Shaping a minibinder against a Planococcaceae protein

The target is a protein from the bacterial family Planococcaceae, annotated as a group-specific protein; the sequence here may be just one domain of it. The site spans several helices and their connecting loops, mixing nonpolar patches with many acidic side chains.

Target sequence: MFKELSPNIKSSITRSISQTYEQYMERIDWDEEAYDIEDYLMLWKEYINERALWYETLSAEQKEDPQFHEDMAVRINEVILKMLTDPPSEEQIATIEVLQEELGTHYDYTCKAEATYVENKLMRMKNK

The binder has 79 residues, folded into two helices joined by a short loop.

Starting design: NKDDFLKKLKELKELKKEAIEFAEEQKKAIPGSGKSIKEKVEEIMKEIREIREIQREALRDVLREYKELIKELEEEEEQ

The predicted pose of the binder on its target:
């Protein structure tokens, strides 16, 4: 079923997943001990029903198709995996190291999205 | 040195490729029909934790080399 979706809808789905997941991770400060996949999926469900324009373009038949839900689960897994394994850029690593030395902090990060969160957090601390 | 830094970053990118291939193989092995989005996401998240540990170790090595580079540059400025 996903193969039959237009490229624009597929791109919107990918962007929606990455944006909502990043929003969720930011809300819990990227704390693995606070992580609960049910909480993310609740946020995702609310987003598609209230804010996702691409979801409004789907027919009721498409939304009720079991294959649609299977394809969505696969896509969510793919996007989350890619986000969590995408390494930080060389520039992010250098910027964060300089900031942490200046501030005396030792925040961990593993991926580009987490590095972006850490950098923004450090910049807010520096500008107080 | 900059070459050592870039080499470690390349190693991290290669680990990402291996993790993606591993996750794709796991999706093929999972019975797909009828499972909820929650169940499918939970199955892959177990493996992602291992990948994140690998990433954390690789990044720790990169930061160690970066700090050595900065120390060398500071010693050159004192000459």
């Amino acid at each position: 079923m996903f193969k039959e979706l237009s490229p624009n809808i597929k791109s919107s789905i990918t962007r929606s997943i990455s944006q909502t997941y990043e929003q969720y991770m930011e809300r819990i400060d990227w704390d693995e001990e606070a992580y609960d996949i049910e909480d993310y999926l609740m946020l995702w469900k609310e987003y598609i029903n209230e804010r996702a324009l691409w979801y409004e373009t789907l027919s009721a038949e498409q939304k009720e198709d079991p294959q649609f839900h299977e394809d969505m689960a696969v896509r969510i897994n793919e996007v989350i995996l890619k986000m969590l394994t995408d390494p930080p850029s060389e520039e992010q690593i250098a910027t964060i190291e300089v900031l942490q030395e200046e501030l005396g902090t030792h925040y961990d990060y593993t991926c580009k999205a987490e590095a972006t969160y850490v950098e923004n957090k450090l910049m807010r601390m520096k500008n107080k | 040195n900059k070459d050592d830094f870039l080499k470690k970053l390349k190693e991290l990118k290669e680990l990402k490729k291996e993790a993606i291939e591993f996750a794709e193989e796991q999706k093929k092995a999972i019975p797909g029909s009828g499972k909820s989005i929650k169940e499918k996401v939970e199955e892959i998240m177990k493996e992602i934790r291992e990948i994140r540990e690998i990433q954390r170790e690789a990044l720790r090595d990169v930061l160690r080399e970066y700090k050595e580079l900065i120390k060398e540059l500071e010693e050159e400025e004192e000459q």

All structures and binding outcomes here come from computation, not measurement. Each trial makes one or more swaps in the binder and is compared with the running best, initially the starting design.

1. What do K13E, K16R and L63F do together? Computed binding goes down, and the variant cannot be placed reliably. In the binder's first helix, K13 had rested on target P87 and K16 had formed a salt bridge with target D86. In the second, L63 had touched target E97. A glutamate near acidic D86 may be unwelcome, but any of the swaps could be responsible.

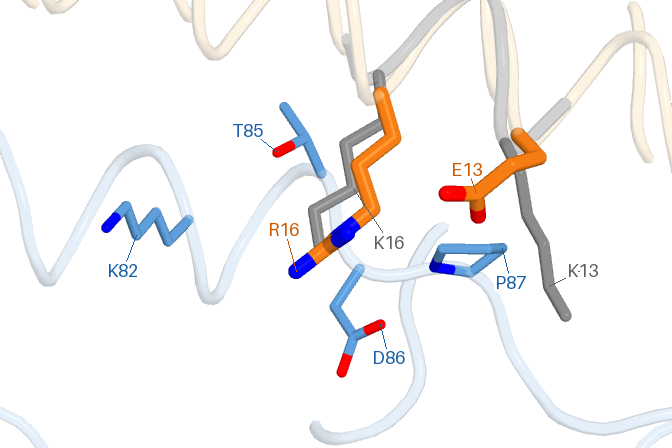
K16R and K13E near target T85, D86 and P87, with old side chains in gray, new ones in orange and target residues in blue. The close-ups each come from a single predicted structure, whose polar contacts are dashed; the discussion ignores those that don't recur across predictions.

2. How about K27Q, E42V and R52Y? The modelled interface deteriorates, leaving no dependable pose. Binder K27 had paired with target E78, R52 with target E32 and E114, and E42 had leaned on target I37. Removing two positive charges that face glutamates is a plausible cost, though neither loss is isolated.

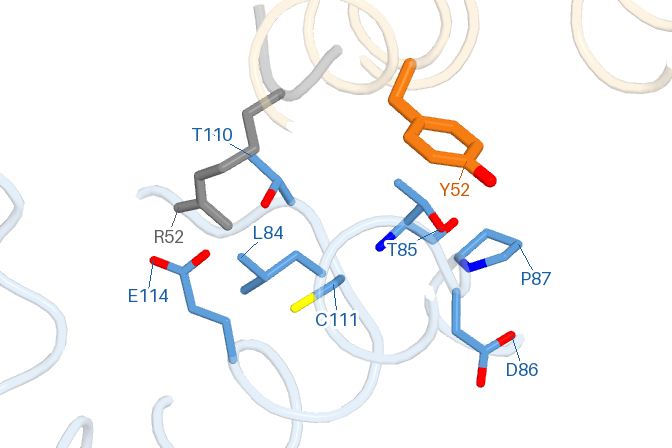
R52Y, with the variant laid onto the earlier design's pose, near target L84, T110 and E114.

3. What comes of I37T, K40R and Q55K? Predicted binding falls, and the binder's position becomes uncertain. Its I37 and K40 had both touched target A73, while its Q55 had hydrogen-bonded to the backbone of target L84 and T85. Threonine offers less nonpolar surface than isoleucine, and lysine cannot accept a hydrogen bond as glutamine can. Either could matter.

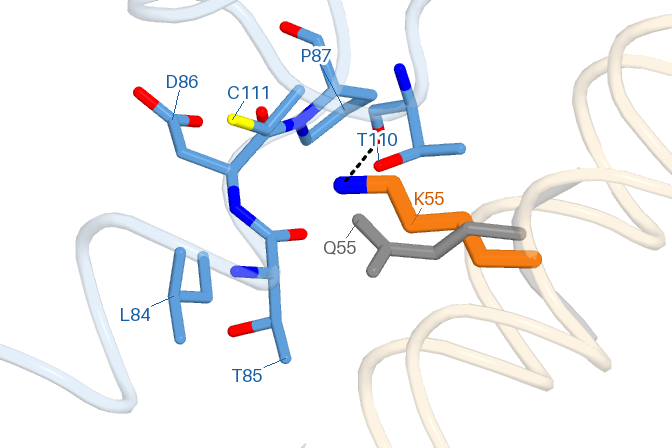
Q55K beside target L84, T85 and T110.

4. And K13E with E42K and Q55N? Computed binding drops, with no trustworthy placement. The original side chains had met target P87, I37 and the L84–T85 backbone, respectively. Asparagine keeps glutamine's amide but may be too short to reach that backbone, although the accompanying charge reversals cloud the picture. The starting design remains the running best.

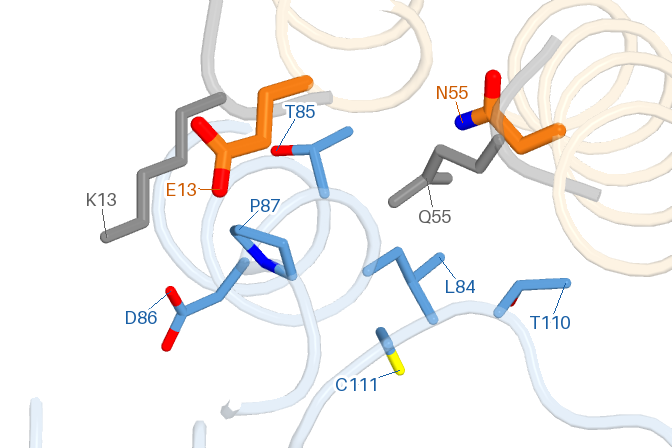
Q55N and K13E near target L84, T85, P87 and T110.

5. What happens with K40L, I48V and E74K? Computed binding goes up sharply. Binder L40 gives up the lysine's backbone hydrogen bond with target N77 and lies against target E70 and A73. The smaller V48 keeps target L81 but lets go of L84. Binder position 74, previously without a steady partner, now forms a salt bridge with target E101. The binder's I30, G32 and S33 also gain contacts with target E70. Better charge matching and a snugger loop may both help. All three swaps carry forward, sharing the credit.

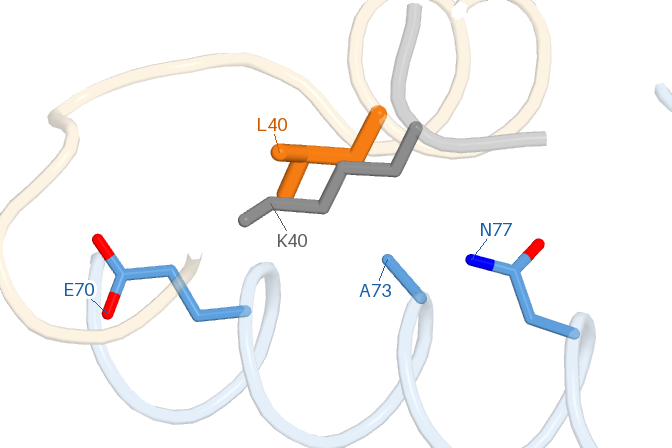
K40L among target E70, A73 and N77.

6. What does K27I do alone? The modelled interface deteriorates badly, and no convincing pose emerges. In the first helix, the binder's lysine had lain along target V74 and E78, forming a salt bridge with the latter. Isoleucine supplies nonpolar surface but no charge, which suggests that the charge pairing matters here.

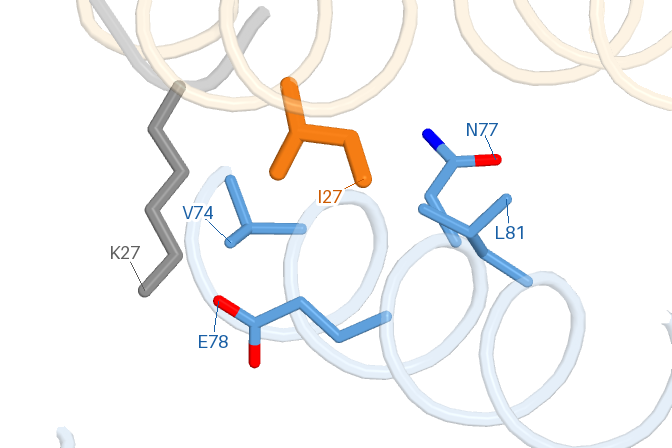
K27I near target V74, N77, E78 and L81.

7. How does the binder respond to I30E, I44H and Q55Y? Predicted binding falls steeply, and the placement is unresolved. Binder I30 had covered target E70 and V74, I44 had met target N77 and L81, and Q55 had bonded to the target backbone at L84, T85 and T110. Possible costs include acid facing acid, a polar ring against leucine, and lost hydrogen bonds.

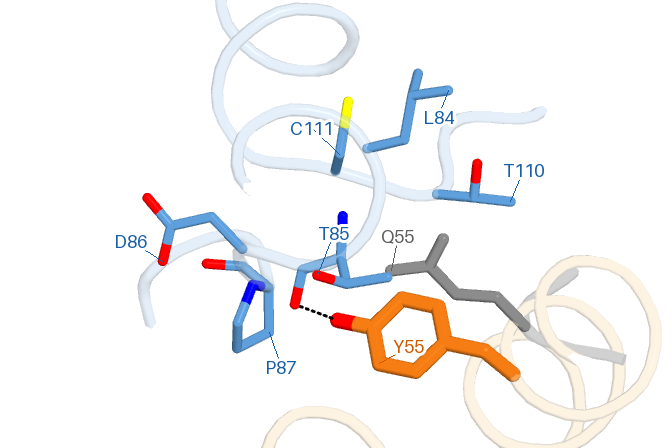
Q55Y beside target L84, T85 and T110.

8. What about I37F by itself? Computed binding goes far down, with the binder no longer reliably positioned. Its I37, near the start of the second helix, had nestled against target W44, H69 and M72. Phenylalanine is also hydrophobic, so the loss probably reflects shape: a flat ring replaces a compact, branched side chain.

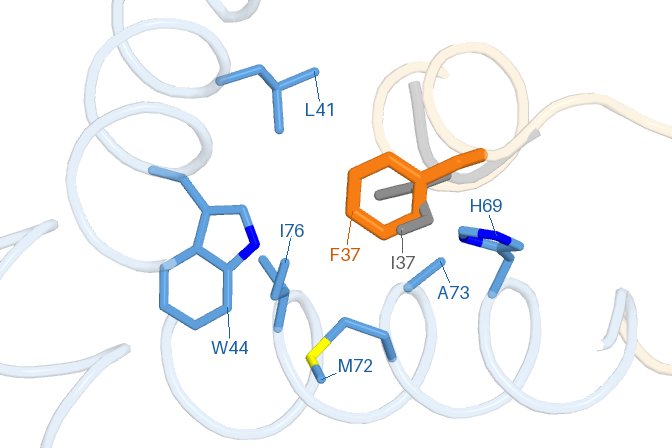
I37F among target L41, W44, H69, M72 and I76.

9. What follows from K67E? The modelled interface gets much worse, and the pose is in doubt. Binder K67, well along the second helix, had touched target E97, and in the starting design the pair formed a salt bridge. Putting a glutamate there likely turns attraction into repulsion.

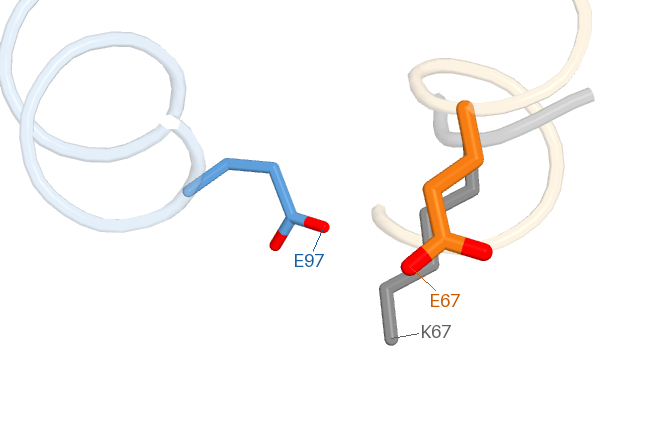
K67E opposite target E97.

10. What if I37F comes with L6M and I30V? Computed binding goes down, though the variant does adopt a pose. Binder position 6 still only grazes target E90, and V30 keeps target E70 and V74. F37 leaves target H69, retains W44 and M72, and adds L41, A73 and I76, while binder G32 loses its hydrogen bond to target E70. The ring can therefore be accommodated, but perhaps at the expense of the neighbouring loop.

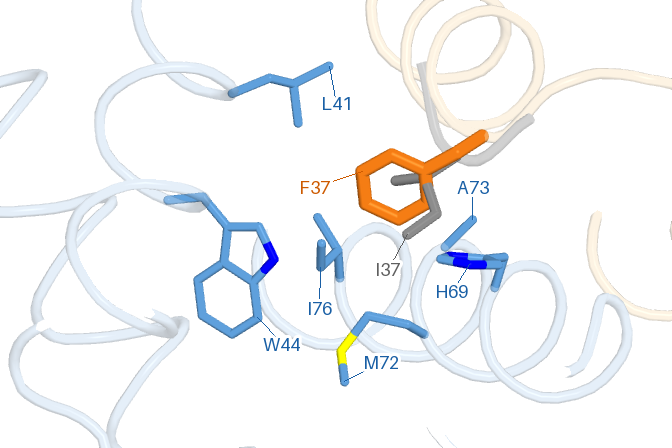
I37F, from the three-swap variant, among target L41, W44, M72, A73 and I76.

11. Where do L40F, I51M and R60Q lead? Predicted binding drops heavily, without a credible pose. Binder L40 had fitted against target E70 and A73, I51 had only brushed target L81 and T85, and R60 had paired with target D108. Added bulk at position 40 or the missing salt bridge could explain it.

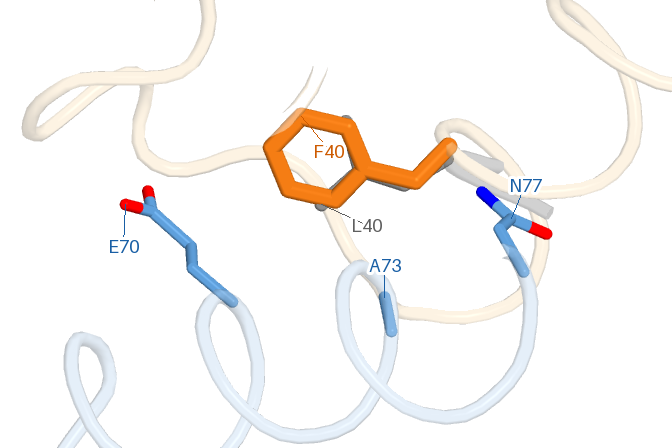
L40F near target E70, A73 and N77.

12. What is the effect of A19M, L59W and R60Q? The modelled interface deteriorates greatly. Binder M19 adds target L81 to the alanine's contact with T85. W59 keeps target P88 and T110 but trades Y109 for P87 and I93, and Q60 reduces the salt bridge with target D108 to a hydrogen bond. Meanwhile, binder L9, L12 and K16 lose interactions with target E90, P87 and D86. The larger side chains may be displacing the first helix.

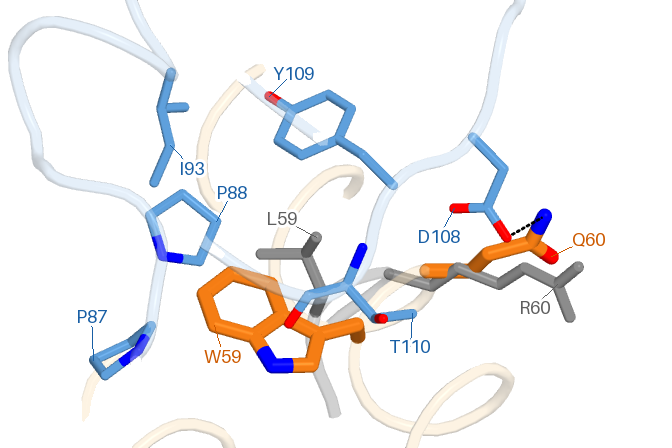
L59W and R60Q near target P87, P88, I93, D108, Y109 and T110.

13. What does L9Y bring? Computed binding goes up. In the binder's first helix, leucine had touched only target E90. Tyrosine keeps that contact, reaches target I93 and hydrogen-bonds to the backbone of target P88. A ring tipped with a hydroxyl seems to suit this partly polar spot, even though binder Q55 loses its bond to target L84. This becomes the running best.

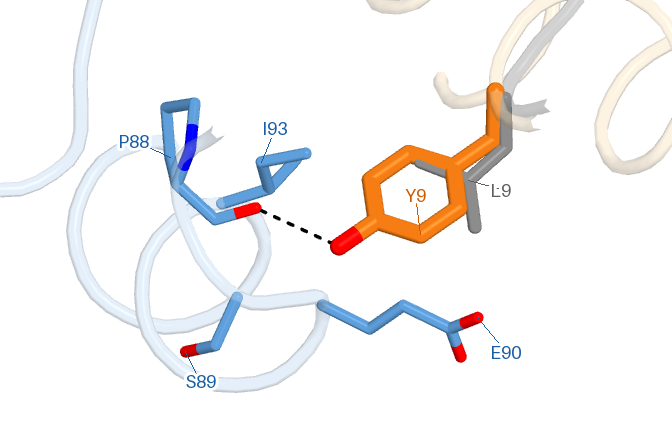
L9Y beside target P88, S89, E90 and I93.

14. How do S33N, V48D and R56K fare? Predicted binding declines sharply. In the binder's loop, S33 had hydrogen-bonded to target E70, whereas N33 hardly reaches it. D48 presses a charge against the nonpolar target L81, which valine had only skimmed. K56 preserves arginine's contacts with target E32 and T110, making the other swaps likelier causes. Binder K27 also loses its salt bridge to target E78.

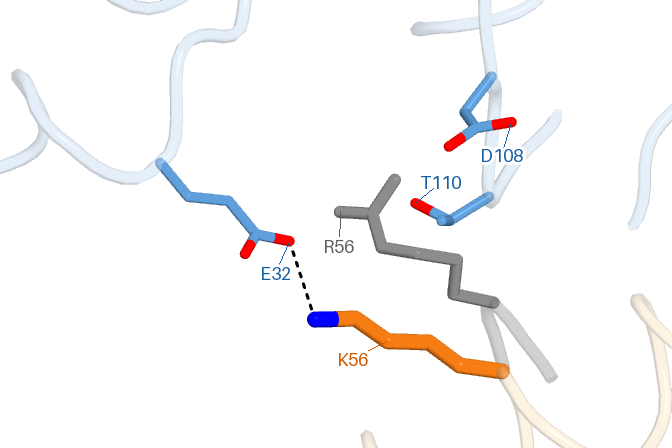
R56K near target E32, D108 and T110.

15. What changes with K13L, M45N and L59M? The modelled interface improves. Binder L13 settles onto target P87, which lysine had only grazed, and a nonpolar side chain plausibly suits the proline ring. N45 keeps target I37 but leaves Y35, while M59 retains leucine's contacts with target P88, Y109 and T110. Binder R49 gains a hydrogen bond to the backbone of target E32, and binder Y9 shifts from target E90 and I93 toward P87. All three swaps are kept, their separate contributions unknown.

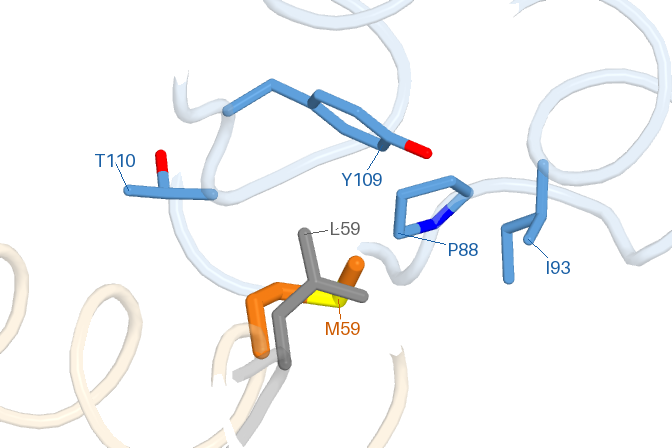
L59M among target P88, I93, Y109 and T110.

16. What results from A23R, G34P and I51V? Computed binding goes down a long way. Binder A23 had sat against target E78, but arginine makes only glancing contact with target N77 and L81. Binder G34 had made a backbone hydrogen bond to target E70, which is lost with proline, a rigid residue with no backbone NH. V51 sits closer to target L81 and L84 than isoleucine did, so the other swaps look more suspect.

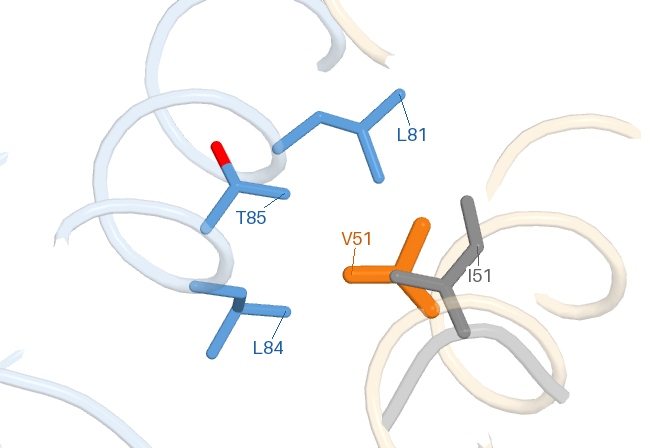
I51V near target L81, L84 and T85.

The best design overall comes from trial 15 and carries L9Y, K13L, K40L, M45N, I48V, L59M and E74K. Its predicted binding is far better than that of the start, and its interface is modelled with confidence.

Final design: NKDDFLKKYKELLELKKEAIEFAEEQKKAIPGSGKSIKELVEEINKEVREIREIQREAMRDVLREYKELIKELKEEEEQ

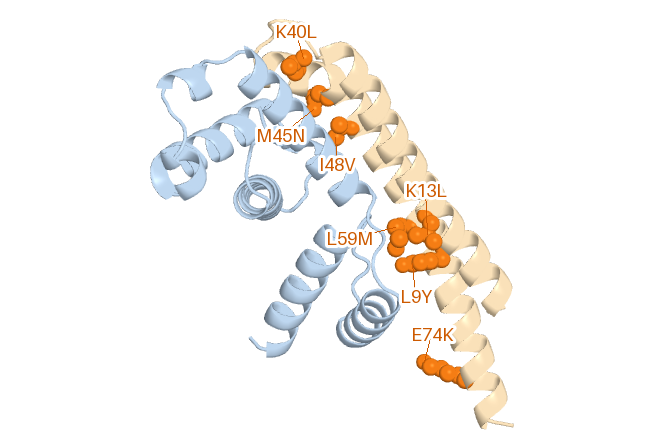
The whole final complex, with the target in pale blue, the binder in pale orange and side chains that differ from the start as orange spheres.

So what does this target want? The predictions favor positive charge facing its acidic residues. Binder K27, opposite target E78, has direct support from a single swap, as does keeping lysine over glutamate at binder position 67, although K67 shows no steady contact in the final model. The binder's K16, K38, R49, R52 and R60 supply further salt bridges.

Between those charges, the predictions favor moderately sized nonpolar side chains: binder I37 against target W44 and M72, L40 and V41 over target A73, V48 at target L81, L13 at target P87 and M59 beside target P88. They also favor hydrogen bonds from tyrosine at binder position 9 and glutamine at 55 to the target backbone, and from the binder's G32–S33–G34 loop to target E70.

The clearest things to avoid are isoleucine at binder position 27, phenylalanine at 37 and glutamate at 67. Acids at 13, 30 or 48, aromatic rings at 40 or 59, proline at 34 and replacements for Q55 or R60 also accompany lower computed binding, but only in combined swaps, so those warnings are less certain.